Client: The target is Importin 13, a nuclear transport receptor, or possibly just one domain of it.

Target sequence: MSPLTPPLGVLACSLQTELLPHCGDIPRVGQVVQEDGKLLLQAVLEAIGGQSSRSLMDQFADVLFSLNKHCFALLTVWLKEVLQPPGFPSSRVSAEQKETFSQQILRERVNKRRVKEIVKEFTLLCRGLHGTEYAAEY

Starting binder: MSEEDEKRLLIYGAIFAAYVAPMSKKGQKRVAERVAREGSPEVLRAFFVGSIMGSSIDLSEELRKMLKGKSDEELEEMLFKRADEVVEEMRAQ

In silico complex, binder last:
């Protein structure tokens, strides 16, 4: 599966971000989110750990923030389940780093800028770029 | 969901994302709200799941050319006409 291209990847994240606030007040939206939100989370984390453009990191953070705001209990479970397998989203991150990432995301219920920083840091760890000259490009 | 249904969802989601991508942010928000309020289960799933999975699909240049230069209103009309066709196709099985 190819990484998300920036134009379509930005749009797709925006659509989910605009739909998620309705999961509590529109039952059909809530049902789709309950049934398929884990797949959305898995796709976002796979893109973070893979080759997706650095320009998408802000949008991935927006999706995670929206999930945390509107689907907190589900996100708590999905993060645990999706991140449990070793090597996902990258063989470069340990179970401890994945748990730290999960708790950092779940803790940030208001500060979108902090969520973007958390996502960028985790992306650098997944890609082996933390502490390198390329980190500044993120 | 069958393997064939997953493939169709992915294609439909990619197509829907392609209609919405050229819109202004106001148009995108309006479409997402319309989908949330009025979308069939098939359209909602395509928007929520298919669009992110489908954004890795390399859509044809013909589709991109067809959508170029359209207004938000034209793109919305084309999108929901295509959505009606998708619902008919999925329910005819």
């Amino acid at each position: 599966m190819s990484p998300l291209t920036p134009p379509l990847g930005v749009l797709a994240c925006s659509l989910q971000t605009e739909l998620l606030p309705h999961c509590g007040d529109i039952p059909r939206v809530g049902q789709v989110v309950q049934e398929d939100g884990k797949l959305l989370l898995q796709a976002v984390l796979e893109a973070i750990g893979g080759q997706s453009s650095r320009s998408l990191m802000d949008q991935f953070a927006d999706v995670l923030f929206s999930l945390n705001k509107h689907c907190f209990a589900l996100l708590t479970v999905w993060l645990k389940e999706v991140l449990q397998p070793p090597g996902f989203p990258s063989s470069r991150v340990s179970a401890e780093q994945k748990e730290t990432f999960s708790q950092q995301i779940l803790r940030e219920r208001v500060n979108k800028r902090r969520v973007k920083e958390i996502v960028k840091e985790f992306t650098l760890l997944c890609r082996g770029l933390h502490g390198t000259e390329y980190a500044a490009e993120y | 969901m069958s393997e064939e249904d997953e493939k169709r969802l992915l294609i439909y989601g990619a197509i829907f994302a392609a209609y919405v991508a050229p819109m202004s942010k106001k148009g995108q928000k309006r479409v997402a709200e319309r989908v949330a309020r009025e979308g069939s289960p098939e359209v909602l799933r395509a928007f929520f799941v298919g669009s992110i999975m489908g954004s890795s699909i390399d859509l044809s240049e013909e589709l991109r050319k067809m959508l170029k230069g359209k207004s938000d209103e034209e793109l919305e009309e084309m999108l929901f006409k295509r959505a009606d066709e998708v619902v008919e196709e999925m329910r005819a099985q």

How does this minibinder sit?

Consultant: All structures and binding effects here are computed, not measured in a laboratory. The binder's third helix lies against target Gln16, Asp36 and Leu40. Its second helix reaches target Glu18 and Arg28, and its first meets target Leu11.

Client: The first trial changes binder lysine 29 to valine. The lysine rests against target Glu18. Any binding penalty?

Consultant: None predicted, and no bonus either. Valine still touches Glu18, so a positive charge seems dispensable here. The starting design stays.

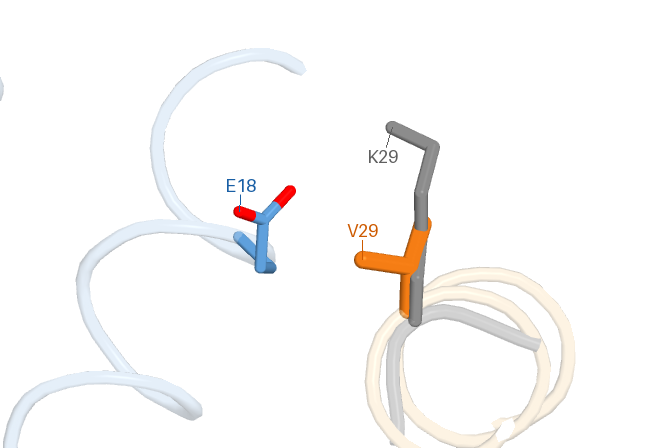
Lysine 29 to valine beside target Glu18, with the old side chain gray, the new one orange and target residues blue. The close-ups each come from a single predicted structure, whose polar contacts are dashed; some don't hold up in repeat predictions, and the text doesn't count them.

Client: Next are arginine 37 to threonine and phenylalanine 47 to histidine. They make backbone hydrogen bonds to target Arg28 and Gln16 respectively, and the phenylalanine touches target Leu15. What's the verdict?

Consultant: Unfavourable, with far weaker predicted binding and no reliable placement of the binder. Polar histidine may suit Leu15 poorly, but either edit could be responsible.

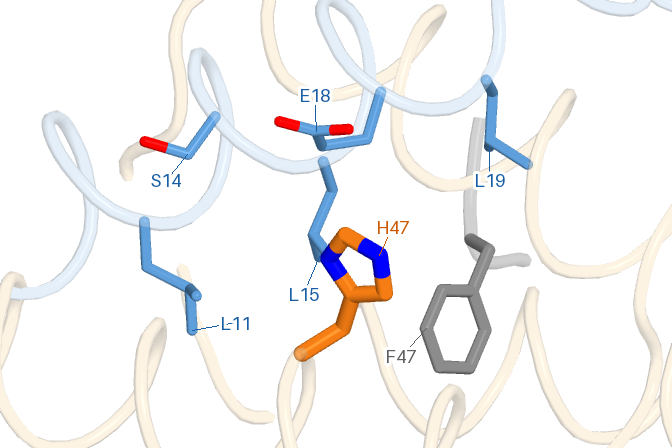
Phenylalanine 47 to histidine, overlaid on the earlier pose near target Leu15 and Leu19.

Client: Binder Gln28 touches target Leu11, and binder Ile52 touches target Ala12 and Leu40. With glutamine 28 to glutamate and isoleucine 52 to glycine, would it lose grip?

Consultant: No, its predicted grip stays about the same. Glycine makes little contact, while glutamate hydrogen-bonds to target Ser14 and meets Leu15. Gain may offset loss. Neither edit is kept.

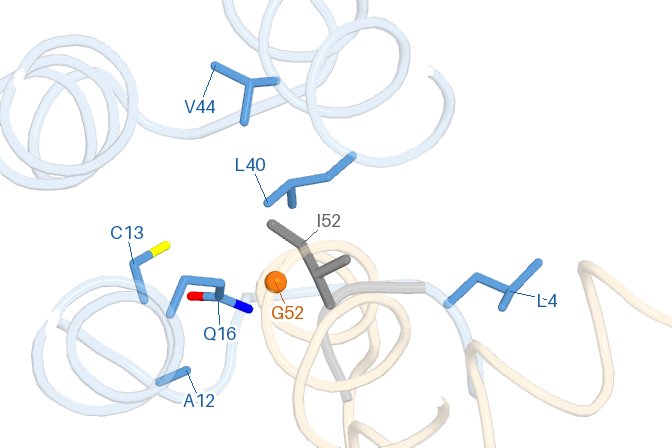
Isoleucine 52 to glycine, with target Ala12, Gln16 and Leu40.

Client: Any penalty from arginine 37 to serine alone, given that backbone bond to target Arg28?

Consultant: Essentially none predicted, and no gain, so arginine stays. Serine keeps the bond, presumably because a backbone interaction needs no long side chain.

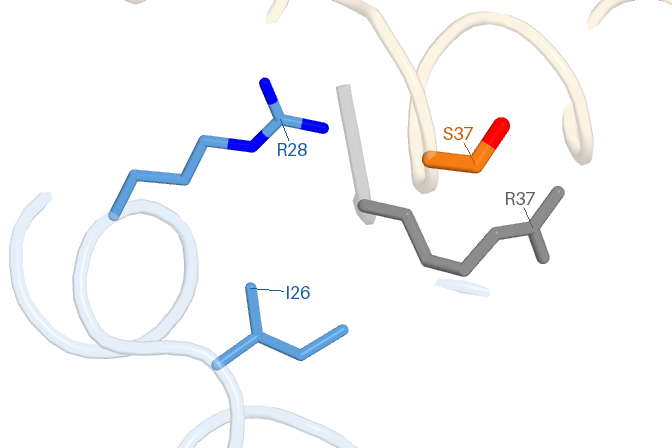
Arginine 37 to serine, near target Ile26 and Arg28.

Client: Binder Phe48 nestles among target Leu19, Leu20, Val32, Val33 and Leu40, and makes a backbone hydrogen bond to Gln16. What's the verdict on phenylalanine 48 to lysine?

Consultant: Predicted binding is far weaker, with no dependable pose. Burying a charge in that greasy pocket is probably costly.

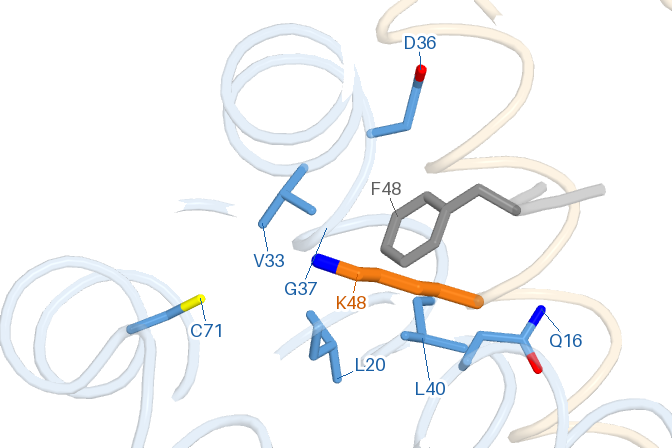
Phenylalanine 48 to lysine, overlaid on the earlier pose among target Leu20, Val33 and Leu40.

Client: Take phenylalanine 48 to tyrosine in that pocket, plus glycine 39 to tyrosine in a loop whose backbone bonds to target Arg28. Would the grip loosen?

Consultant: Yes, greatly, in the prediction, and no trustworthy pose emerges. The pocket may reject a hydroxyl, or the loop may need glycine's flexibility; this pair can't separate the two.

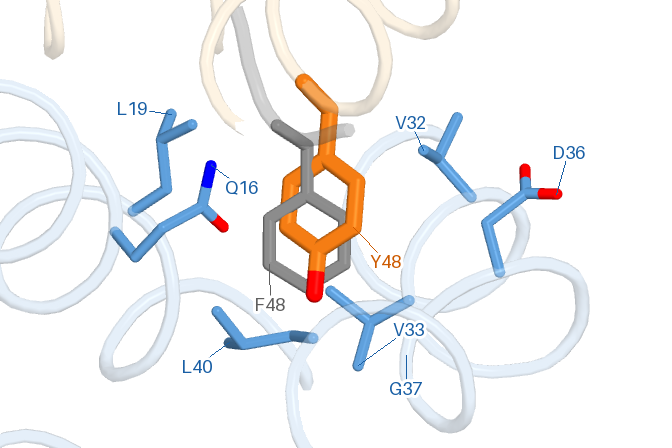
Phenylalanine 48 to tyrosine, among target Leu19, Val33 and Leu40.

Client: Any penalty from proline 41 to arginine with leucine 59 to isoleucine? Neither original residue has steady target contact.

Consultant: None; it's a predicted bonus, and this becomes the best design so far. Arginine forms a salt bridge with target Glu35, while isoleucine only grazes target Leu8. The charge pairing is the likelier cause, though the edits come together.

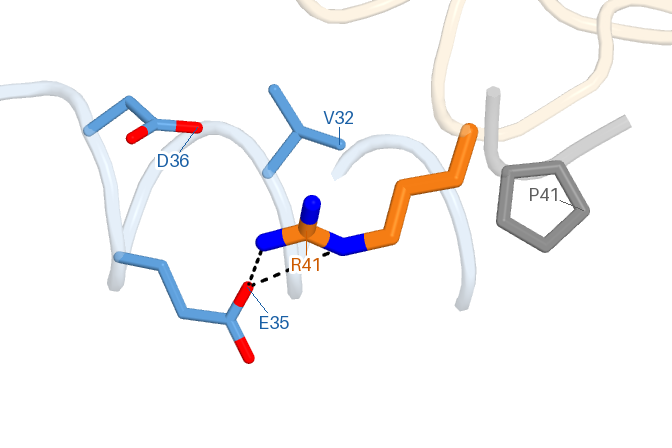
Proline 41 to arginine, near target Val32, Glu35 and Asp36.

Client: What's the verdict on isoleucine 11 to tryptophan with arginine 41 to histidine? The isoleucine has no steady contact, and the arginine has that bridge.

Consultant: Neutral. Predicted binding is about unchanged, and neither is kept. Tryptophan finds no lasting partner and histidine loses the bridge, while binder Arg64 gains contact with target Thr5. The bridge alone may therefore not explain the previous gain.

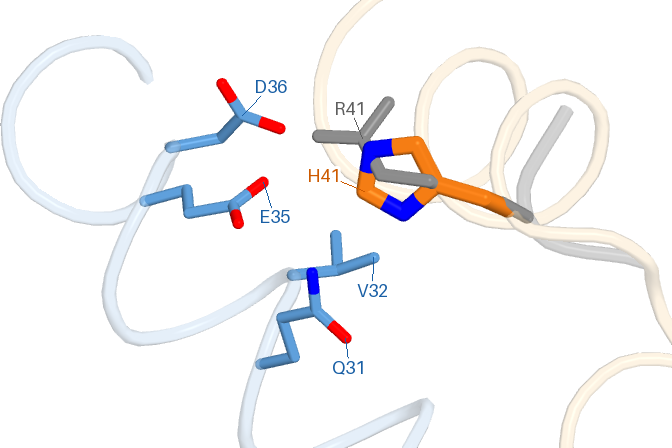
Arginine 41 to histidine, near target Gln31, Val32 and Glu35.

Client: Binder Leu44 lies against target Arg28 and Val32, and binder Phe47 against target Leu15. Would leucine 44 to alanine with phenylalanine 47 to tyrosine cost grip?

Consultant: Yes, the modelled grip loosens. Alanine hardly reaches Val32, and tyrosine keeps Leu15 but loses the backbone bond to target Gln16. The binder shifts, giving up contacts with target Leu39. Lost hydrophobic bulk, the added hydroxyl or both may be responsible.

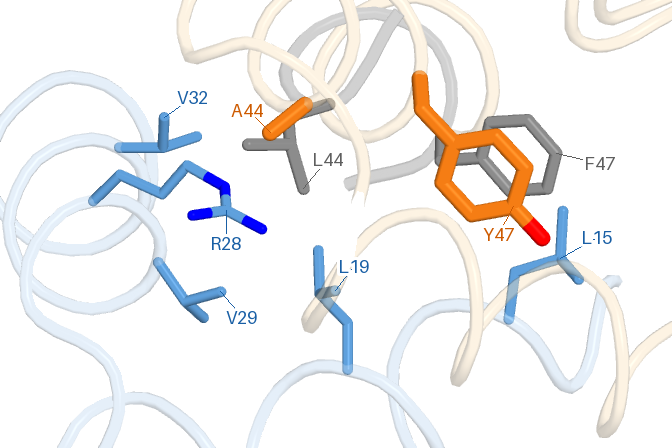
Leucine 44 to alanine and phenylalanine 47 to tyrosine, with target Leu15, Arg28 and Val32.

Client: Any penalty from leucine 10 to glutamate? That first-helix leucine has no steady target contact.

Consultant: None; predicted binding improves, and the edit joins the best design so far. Glutamate has no steady partner either, so contacts don't explain the gain.

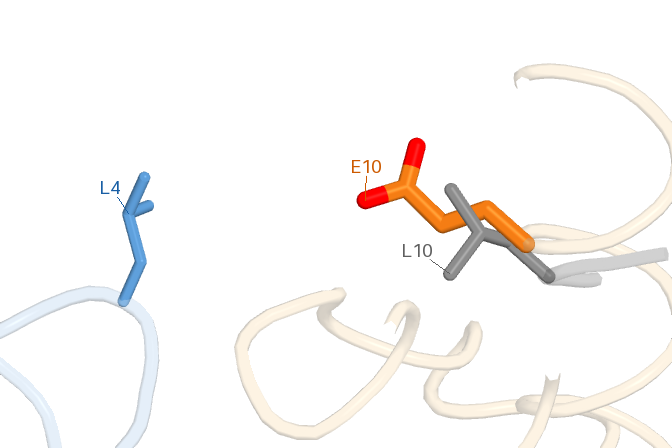
Leucine 10 to glutamate, shown with target Leu4.

Client: Binder Arg45 touches target Val32 and forms a salt bridge with Asp36; binder Ser55 only brushes target Leu8, Gly9 and Ser52. What's the verdict on arginine 45 to lysine with serine 55 to alanine?

Consultant: Favourable: computed binding improves, and both carry forward. Lysine keeps the bridge. Alanine rests against target Leu56, and its backbone hydrogen-bonds to that of target Leu11. Binder Arg41 now also reaches Val32 and bridges to Asp36. The fit seems closer, though neither edit can claim sole credit.

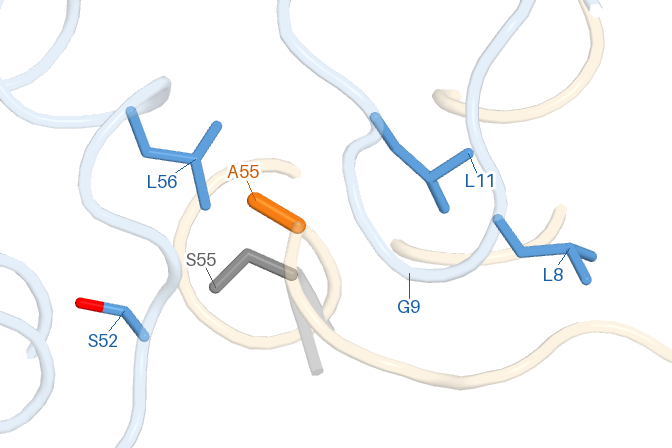
Serine 55 to alanine, near target Leu11 and Leu56.

Client: Binder Arg41 now pairs with target Glu35 and Asp36, and Phe48 fills its pocket. Would arginine 41 to tryptophan with phenylalanine 48 to histidine lose grip?

Consultant: Yes, the predicted grip loosens sharply, and the pose moves. Tryptophan skims the surface without the bridges. Histidine hydrogen-bonds to target Gln16 but misses Leu20 and Leu40. Both charge pairing and hydrophobic filling probably suffer.

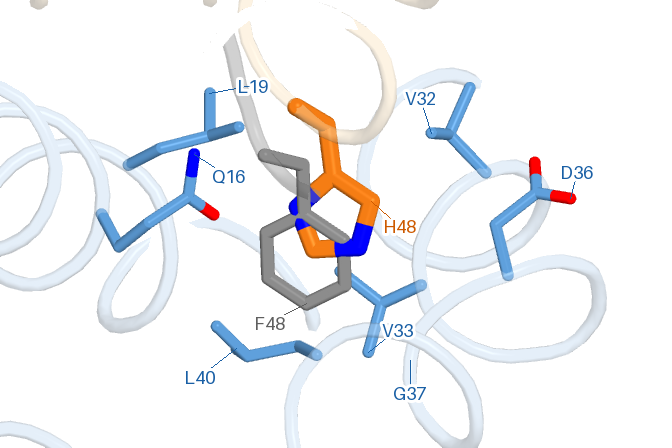
Phenylalanine 48 to histidine, among target Gln16, Leu19 and Leu40.

Client: Any penalty from alanine 21 to leucine with phenylalanine 47 to tyrosine? They touch target Leu11 and Leu15 respectively.

Consultant: Yes, a large predicted penalty. Leucine still meets Leu11, and tyrosine hydrogen-bonds to Leu15's backbone and reaches target Leu19. But binder Ile52 loses target Phe60, and binder Ala55 loses target Leu56. Added bulk may pry that end away.

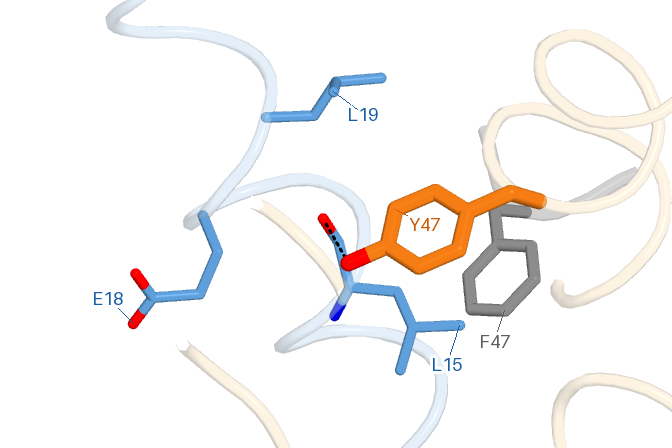
Phenylalanine 47 to tyrosine, near target Leu15, Glu18 and Leu19.

Client: What's the verdict on alanine 17 to methionine with alanine 55 to glutamine? Both alanines contact target Leu11, and the second also touches Leu56.

Consultant: Strongly unfavourable for predicted binding. Methionine spreads across target Leu8, Leu11 and Ala12, but glutamine loses the backbone bond and Leu56, merely grazing target Gly9. This target loop may leave little room for longer side chains.

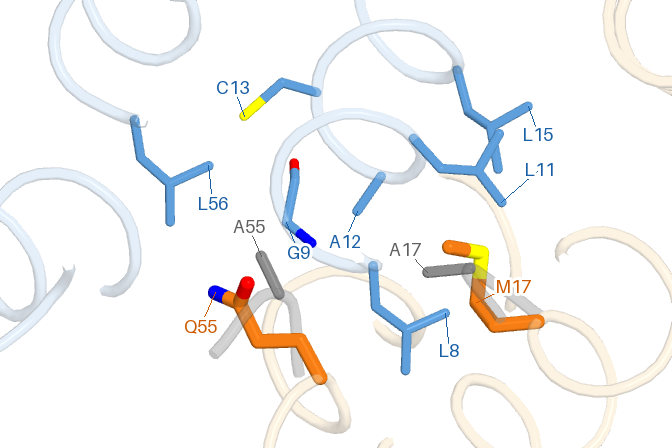
Alanine 17 to methionine and alanine 55 to glutamine, with target Leu8, Leu11 and Leu56.

Client: Would arginine 41 to histidine, now alone, lose grip? The arginine touches target Val32 and bridges to Glu35 and Asp36.

Consultant: Yes, the expected grip loosens. Histidine is shorter and mostly uncharged, and makes only glancing contact. The same edit comes out neutral in the earlier pairing, so arginine may matter more now that it also reaches Asp36 and Val32.

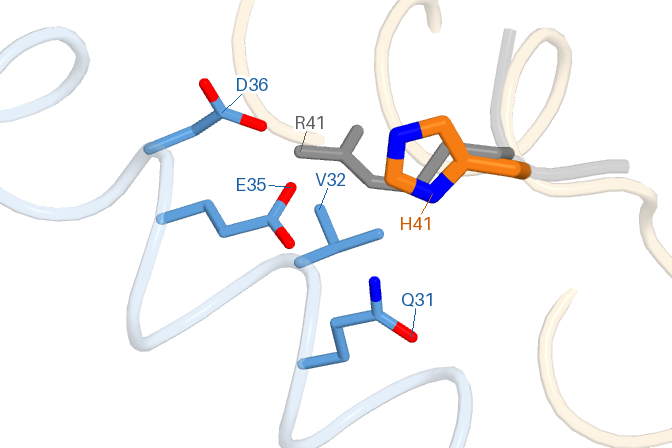
Arginine 41 to histidine, beside target Val32, Glu35 and Asp36.

Client: Any penalty from alanine 14 to arginine with arginine 41 to alanine? The alanine just brushes target Leu11; the arginine holds those bridges.

Consultant: Yes, a heavy one in the prediction. Neither new residue holds steady contact, the binder shifts, and its Phe48 loses target Leu20. The missing bridges probably contribute, though the new arginine may too.

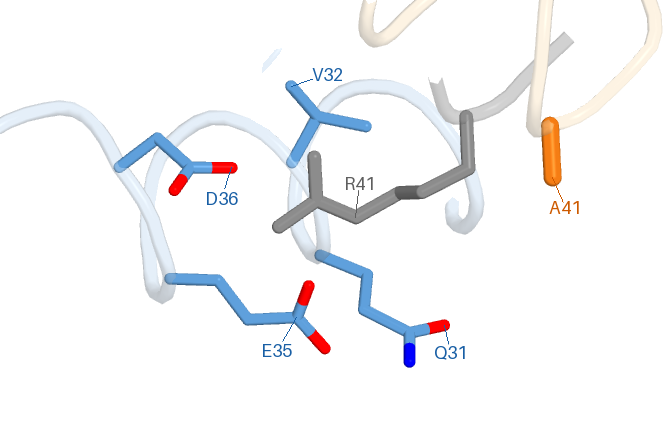
Arginine 41 to alanine, near target Glu35 and Asp36.

Client: What's the verdict on phenylalanine 48 to lysine in the best design so far, where the ring occupies the same pocket?

Consultant: Again far weaker predicted binding, with no reliable pose. The gains elsewhere apparently can't pay for a charge in that pocket.

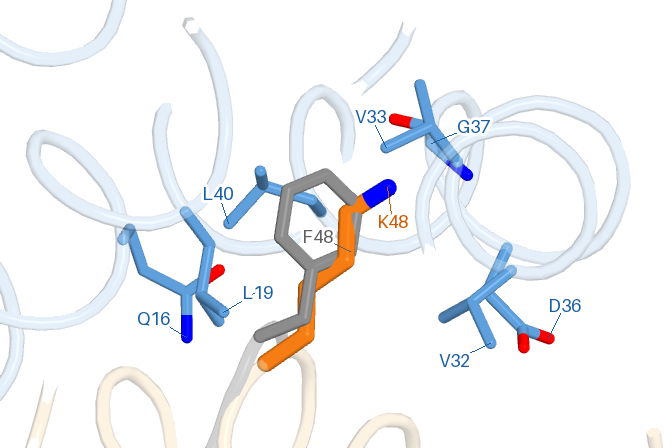
Phenylalanine 48 to lysine, among target Leu19, Val33 and Leu40.

Client: Would leucine 9 to isoleucine lose grip? The leucine hardly touches target Leu39.

Consultant: Yes, the predicted grip loosens greatly. Isoleucine has no steady contact, and binder Arg41 loses target Val32 and its bridge to Asp36. So slight a local contact doesn't explain that; branching near the backbone may disturb the binder's own helix packing.

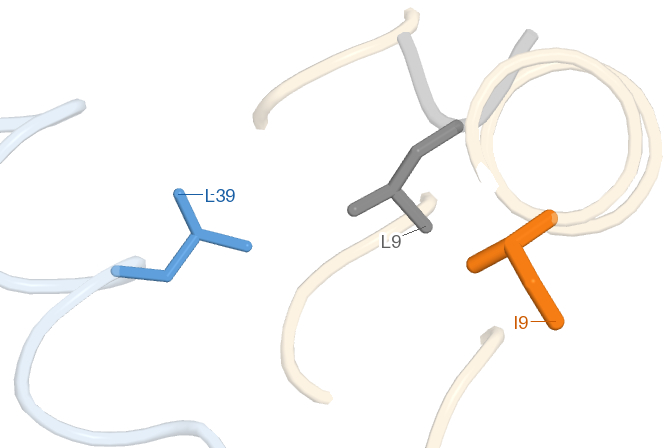
Leucine 9 to isoleucine, near target Leu39.

Client: Which design is best overall?

Consultant: The one carrying leucine 10 to glutamate, proline 41 to arginine, arginine 45 to lysine, serine 55 to alanine and leucine 59 to isoleucine. Its predicted binding is far better than the start's, with a confidently modelled interface.

Final sequence: MSEEDEKRLEIYGAIFAAYVAPMSKKGQKRVAERVAREGSREVLKAFFVGSIMGASIDISEELRKMLKGKSDEELEEMLFKRADEVVEEMRAQ

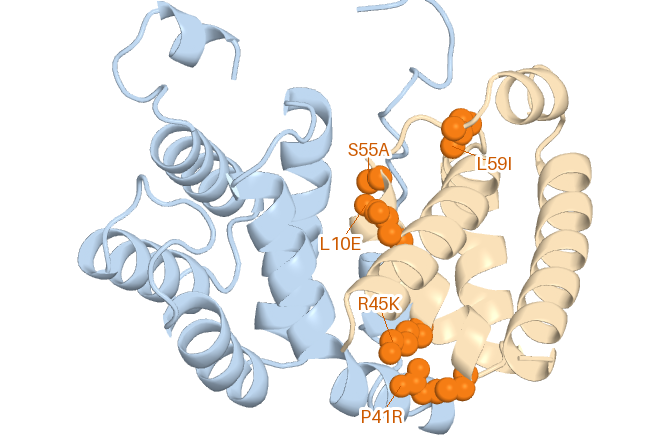
The whole final complex, with the target pale blue, the binder pale orange and side chains that differ from the start as orange spheres.

Client: So what does this target want from a binder?

Consultant: The predictions favour phenylalanine at binder position 48, filling the hydrophobic pocket, flanked by Leu44 and Phe47. They favour long, positive side chains at 41 and 45, facing target Glu35 and Asp36, and small residues at 17, 21 and 55 around target Leu11, although much of that evidence comes from paired edits. Binder Ile52 packs broadly in the final model, though an earlier pairing tolerates its loss. Valine at 29 and serine at 37 also appear tolerated.

The predictions argue against charged or polar groups in the pocket, removing the charge at 41, and crowding the target's Leu11 loop. They also favour glutamate over leucine at binder position 10 and leucine over isoleucine at 9, so residues with little target contact still deserve care.